# Side-chain swaps in a minibinder against a blue light sensor protein

The binder covers a surface of the Comamonadaceae blue light sensor protein where a helix bearing small hydrophobic and basic side chains meets hydrophobic strand residues and acidic loops. The binder itself is a helical miniprotein of 80 residues.

Target sequence: MSTPLSFFLYSSRLAPDCDPTEVGNIVKVAREFNASHGITGILVFDGERFTQYIEGPASEVDALVAKLPKDSRHTDFLQLNAGDDLEERRYATWSMGYSDVSLDELDIDLMATIDSDAALNLFTKAVAEIDRL

Starting binder sequence: PSKIEKIKIKEMREDLREVIYDYLKGLSKPGLSKKEREDLLFDALPALQVIRVKYKKNVGKEEDKKDVAEVHDELAKKLN

A model of the two together, with the target as the first chain:
Amino acid sequence: MSTPLSFFLYSSRLAPDCDPTEVGNIVKVAREFNASHGITGILVFDGERFTQYIEGPASEVDALVAKLPKDSRHTDFLQLNAGDDLEERRYATWSMGYSDVSLDELDIDLMATIDSDAALNLFTKAVAEIDRL
Amino acid sequence: PSKIEKIKIKEMREDLREVIYDYLKGLSKPGLSKKEREDLLFDALPALQVIRVKYKKNVGKEEDKKDVAEVHDELAKKLN
């Protein structure tokens, strides 16, 4: 008796004319929505690009994955890894990372070109060193 | 620094001032909850990141880069 867990890792770019305060609105809405729907993970914004890992019930992750590419507040949406065989969550909550030092070292272009499992490991290692909310 | 660099430094400082002003204006409201204070930081922190990236190439002085990074780190500590 277990609820199947899925996960999804992607990158995107803040739309060129999108006001940076819209990132704050995304975070505020997402924290409440994800908490009530069993979605955990981390969103990283480096001033230009988003990288996000989400995990949770397969139906909820699938619903978010269907909506994310259609959100006009970002462009260049790119799946980096995904799966439906997650045995246990990597994160206790959904949060945003906001440390400049670790964010400067997140190589999104590299993650887009290497093996998807390697990309997930690189992301996980990079965000383990940053502050979260 | 060149004339172009001086103009970019001034623009950076004006953008930074606006983010700080909006944050402090929001804090001046009475009766703010912890969640409301956090929401103000979520508005400010991404804006500071955008300012940092926007001026990264054209800000030639360590002191100017330090100002933006210090404001970001100080605000981020308030969320922890």
């Amino acid at each position: 008796m277990s609820t199947p867990l899925s996960f999804f890792l992607y990158s995107s770019r803040l739309a060129p004319d999108c006001d940076p305060t819209e990132v704050g609105n995304i975070v505020k809405v997402a924290r409440e929505f994800n908490a009530s729907h069993g979605i955990t993970g981390i969103l990283v914004f480096d001033g230009e690009r988003f990288t996000q890992y989400i995990e949770g019930p397969a139906s909820e992750v699938d619903a978010l994955v269907a909506k994310l590419p259609k959100d006009s507040r970002h462009t260049d949406f790119l799946q980096l890894n995904a799966g439906d065989d997650l045995e246990e969550r990597r994160y206790a909550t959904w949060s945003m990372g906001y440390s400049d030092v670790s964010l400067d070292e997140l190589d999104i272009d590299l993650m887009a070109t290497i093996d998807s499992d390697a990309a997930l490991n690189l992301f996980t290692k990079a965000v383990a060193e940053i502050d979260r909310l | 620094p060149s004339k172009i660099e001086k103009i970019k430094i001034k623009e950076m400082r004006e953008d930074l001032r606006e983010v700080i002003y909006d944050y402090l204006k929001g804090l001046s409201k009475p009766g703010l909850s912890k969640k409301e204070r956090e929401d103000l930081l979520f508005d400010a922190l991404p804006a500071l990141q955008v300012i940092r990236v926007k001026y990264k190439k054209n800000v030639g002085k360590e002191e100017d880069k330090k100002d933006v990074a210090e404001v970001h780190d100080e605000l981020a500590k308030k969320l922890n």

All structures and effects on binding described here are computed rather than measured, and reflect how a structure prediction model judges the interface.

At the start, binder helix 2 lays F42, L45, P46 and V50 across the target's hydrophobic patch, while its E38 and D43 pair with target R31 and K28. Helix 3 adds contacts around target Y98. Each candidate is built on the best design so far, called the template, and compared with it.

## 1. L79I

The calculation favors L79I, which enters the template. Near the end of binder helix 3, L79 rests against target Y98 and L133, whereas isoleucine finds no lasting partner. Binder A76 also loses its hold on Y98, while binder L41 gains contact with L133. These shifts do not clearly explain the gain.

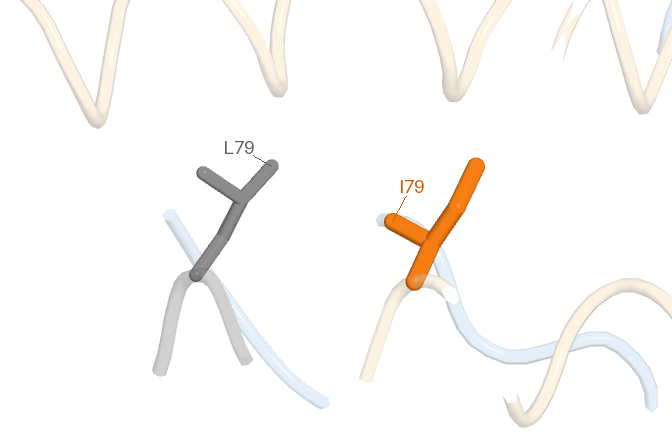
L79I is shown with the old binder laid onto the new pose and no target residue close enough to draw; close-ups have old side chains in gray, new ones in orange and target residues in blue. In every panel, a dashed line is a polar contact in that particular model; the text goes by what most predictions agree on, which may be fewer bonds.

## 2. D43S

With D43S, the modelled interface deteriorates sharply. The aspartate in helix 2 forms a salt bridge with target K28, and the serine candidate cannot be placed reliably. Serine is short and neutral, so loss of the charge pair is a likely cause.

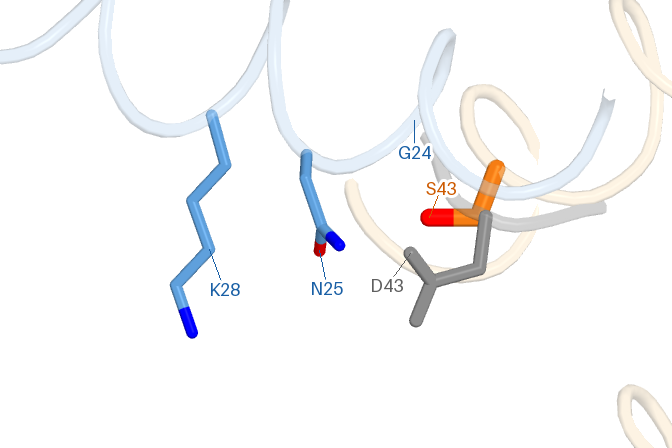
D43S is shown with target G24, N25 and K28.

## 3. F42W

F42W is disfavored by the calculation. Binder F42 lies among target V27, K28, R31, M96 and L133, but with tryptophan the pose becomes uncertain. The larger ring may fit poorly between the target's helix and strands.

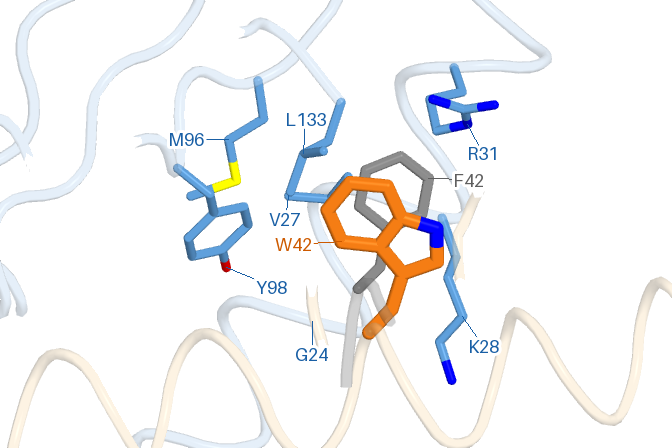
F42W appears among target V27, K28, R31, M96, Y98 and L133.

## 4. Q49A and R52Y

Together, Q49A and R52Y are strongly disfavored. In helix 2 of the template, Q49 touches target D46 and hydrogen-bonds to D100, while R52 pairs with target D104. The candidate has no dependable pose. Removing polar partners from this acidic patch may be costly, though the two swaps cannot be weighed separately.

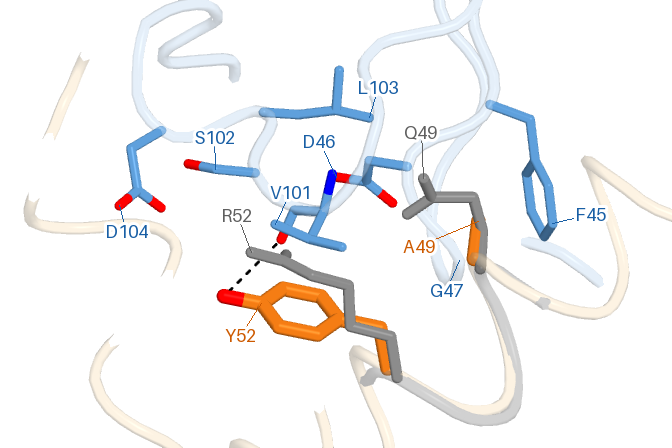
Q49A and R52Y are shown near target F45, D46, G47, L103 and D104.

## 5. K35D

The modelled interface deteriorates with K35D. In helix 2, K35 sits near the like charge of target R31 but forms a salt bridge with target E32. Aspartate could repel E32, although the new placement is too uncertain to confirm this.

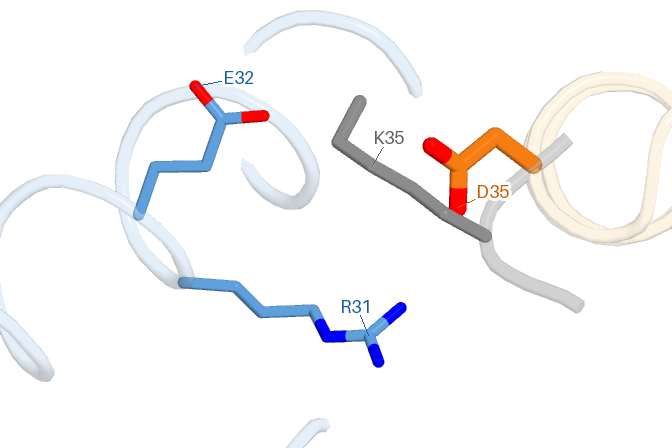
K35D is drawn beside target R31 and E32.

## 6. P46F and H72N

The calculation heavily disfavors P46F combined with H72N. Binder P46 nestles against target V23, F45 and M96, whereas H72 in helix 3 only grazes target D100. No reliable arrangement emerges for the candidate. Crowding at the compact proline's site is plausible, but H72N may contribute.

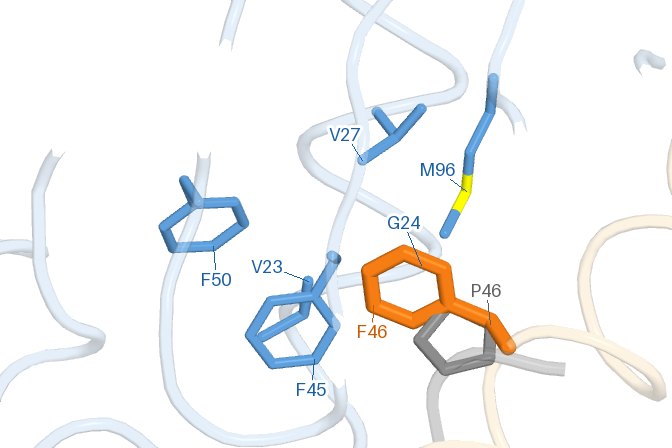
P46F is shown with target V23, G24, V27, F45, F50 and M96.

## 7. D39P

D39P is disfavored. The aspartate leans on target K28 and pairs with R31, and its replacement leaves the binder's position unresolved. Proline removes both the charge and a backbone hydrogen-bond donor, so it may also disturb this turn of helix 2.

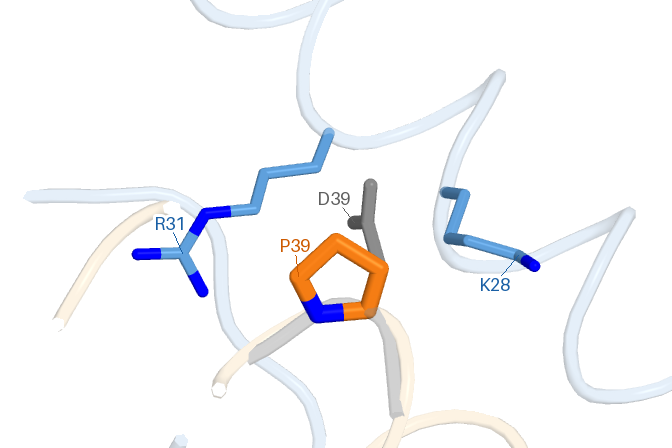
D39P appears next to target K28 and R31.

## 8. V50A

With V50A, the modelled interface deteriorates. Valine reaches from helix 2 to target P20, F45 and G47, while alanine reaches only P20. The two missing methyl groups probably leave this patch underfilled.

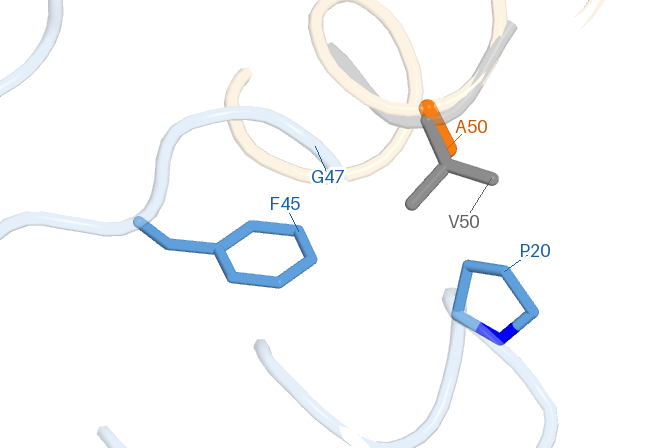
V50A is shown with target P20, F45 and G47.

## 9. E38R

E38R is favored by the calculation and carried forward. The swap gives up a salt bridge with target R31, yet arginine lies against both R31 and target L133. Elsewhere, binder H72 gains contact with target Y98, and binder K57 loses its pairing with target E48. The added packing appears to outweigh the nearness of two positive charges.

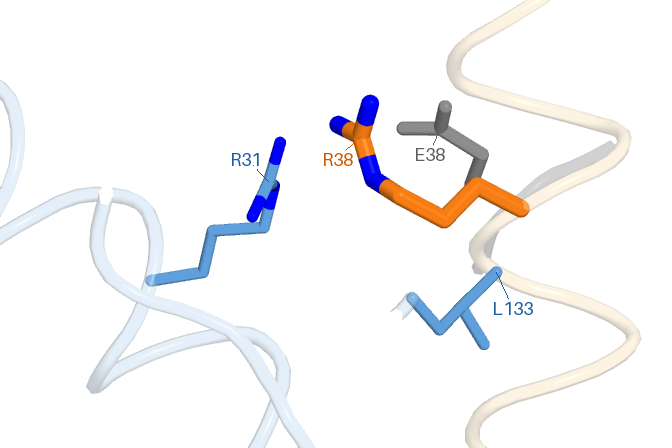
E38R is drawn with target R31 and L133.

## 10. F42I and A47R

When F42I and A47R are made together, the modelled interface improves, and both join the template. Isoleucine keeps target V27 and L133, adds G24, and lets go of K28, R31 and M96. Binder R47 reaches target T21, where alanine has no regular contact.

Binder Q49 also shifts from target D46 to Y98, while binder V50 and K57 engage target G47 and E48, respectively. Helix 2 may be seated better, but neither swap can be credited alone.

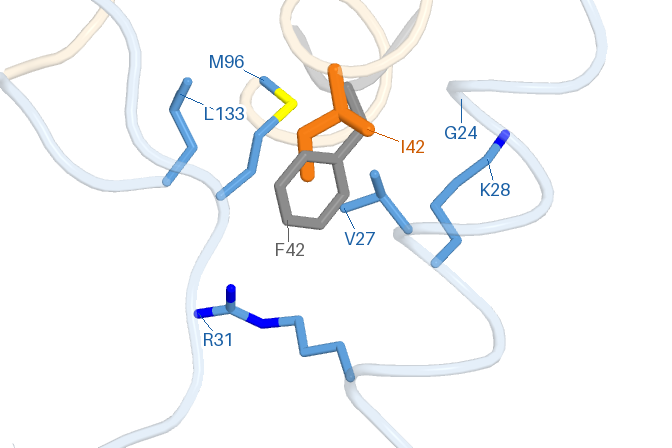
F42I is shown among target G24, V27, K28, R31, M96 and L133.

## 11. V53H

V53H leaves the modelled interface about as good as before, so the template keeps valine. Both side chains touch target loop residues G47 and E48, and histidine adds a hydrogen bond to E48. Among other shifts, binder K57 loses its salt bridge to that same residue, so gains and losses may cancel.

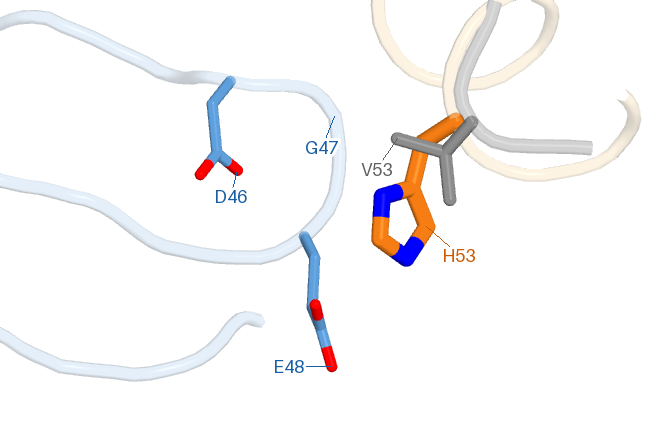
V53H appears beside target D46, G47 and E48.

## 12. D64Y

The calculation favors D64Y, and the template adopts it. Neither residue at this helix 3 position makes sustained contact with the target. Binder Q49 loses contact with target Y98, and binder K56 and K57 lose salt bridges to target D104 and E48. The contacts do not account for the improvement.

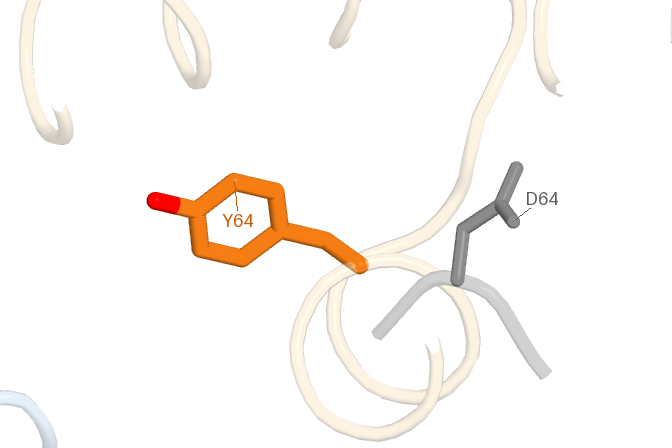
D64Y is shown with the old binder laid onto the new pose and no target residue near enough to draw.

## 13. R38Q

R38Q is roughly neutral in the calculation, and arginine stays. Glutamine keeps contact with target L133 but leaves R31, which now pairs with binder D39. Because arginine and glutamine both reach L133 and glutamate does not, that contact may matter more than a positive charge.

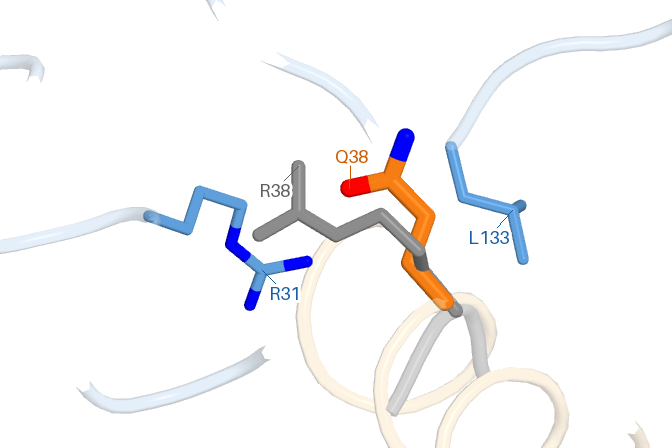
R38Q is drawn with target R31 and L133.

## 14. R38W and I42H

With R38W and I42H, the modelled interface deteriorates greatly. Tryptophan lies along target V27, K28 and R31 and lacks arginine's contact with L133. Histidine retains target V27 and L133 but exchanges G24 for M96 and Y98. Either the change at L133 or a polar ring in a hydrophobic site could be responsible, and the pair does not distinguish them.

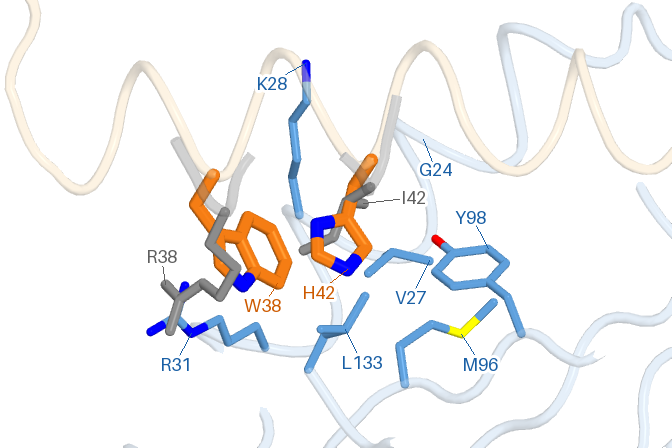
R38W and I42H are shown among target G24, V27, K28, R31, M96, Y98 and L133.

## 15. D43Q and Q49M

The combination of D43Q and Q49M is disfavored. Binder Q43 trades the salt bridge with target K28 for contact with G24 and a hydrogen bond to N25. Binder M49 settles on target F45, where Q49 only brushes F45, D46, G47 and L103. The new contacts apparently fail to offset what is lost, though this candidate isolates neither swap.

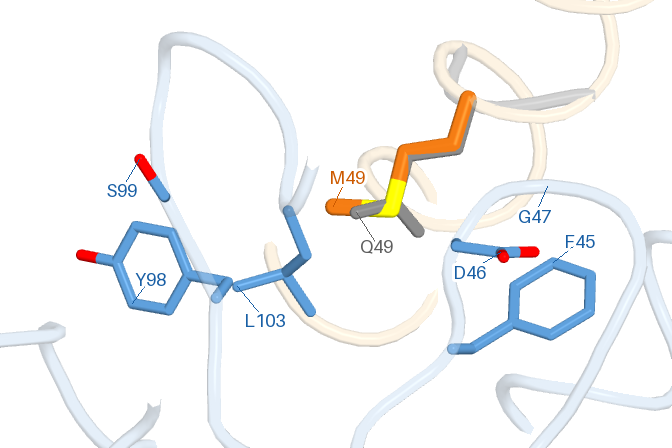
Q49M appears with target F45, D46, G47, Y98, S99 and L103.

## 16. K61I

K61I makes little difference to the calculation and is not retained. From helix 3, lysine hydrogen-bonds to the backbone of target D100 and pairs with D104, while isoleucine has no persistent partner. These polar links seem dispensable, perhaps because water competes for them.

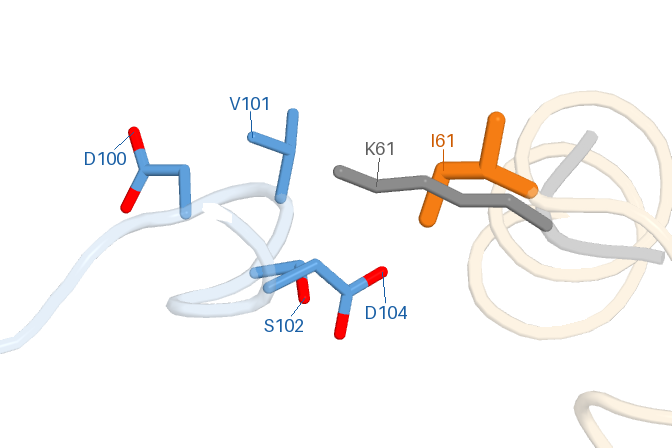
K61I is shown near target D100, V101, S102 and D104.

## 17. D43Q

With D43Q alone, the modelled interface deteriorates. Glutamine again touches target G24 and hydrogen-bonds to N25 instead of pairing with K28, so the swap is costly even without Q49M. Both neutral replacements, serine and glutamine, are disfavored, which suggests that the negative charge matters.

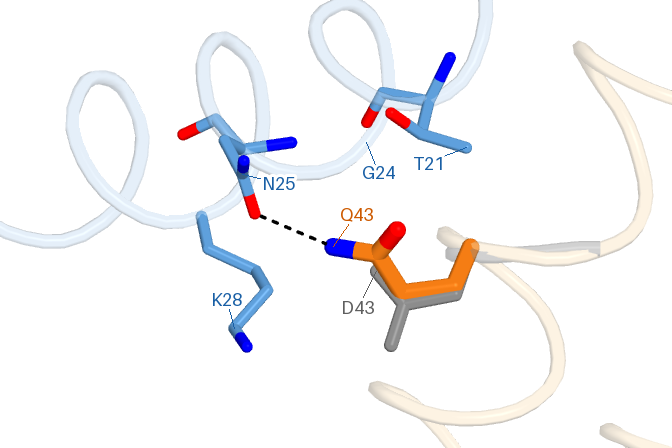
D43Q is drawn with target T21, G24, N25 and K28.

## The best design and the target's preferences

Candidate 12 is the best overall. It carries E38R, F42I, A47R, D64Y and L79I, and its confidently predicted interface is strongly favored over the starting one.

Final binder sequence: PSKIEKIKIKEMREDLREVIYDYLKGLSKPGLSKKERRDLLIDALPRLQVIRVKYKKNVGKEEYKKDVAEVHDELAKKIN

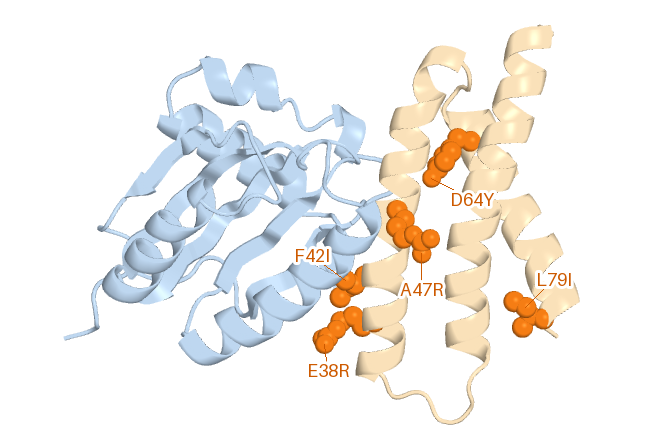
The final complex is shown with the target in pale blue, the binder in pale orange and side chains that differ from the start as orange spheres.

The predictions favor an interface carried by binder helix 2, with compact hydrophobic side chains at its center. Binder I42 meets target G24, V27 and L133, binder P46 meets V23 and F45, and binder V50 meets P20, F45 and G47. Binder L41 and L45 extend this face to target L133 and Y98.

Around that center, they favor aspartate at binder position 43 to pair with target K28, and arginine or glutamine at 38 to reach target L133. Arginine at 47 is supported only together with I42. Binder positions 53 and 61 tolerate the swaps tried, while Y64 and I79 are favored without steady target contacts.

The calculations argue against neutralizing binder D43, shrinking V50, or placing tryptophan at 42, proline at 39 or aspartate at 35. They also strongly disfavor Q49A with R52Y, P46F with H72N, and R38W with I42H, each assessed only as a pair.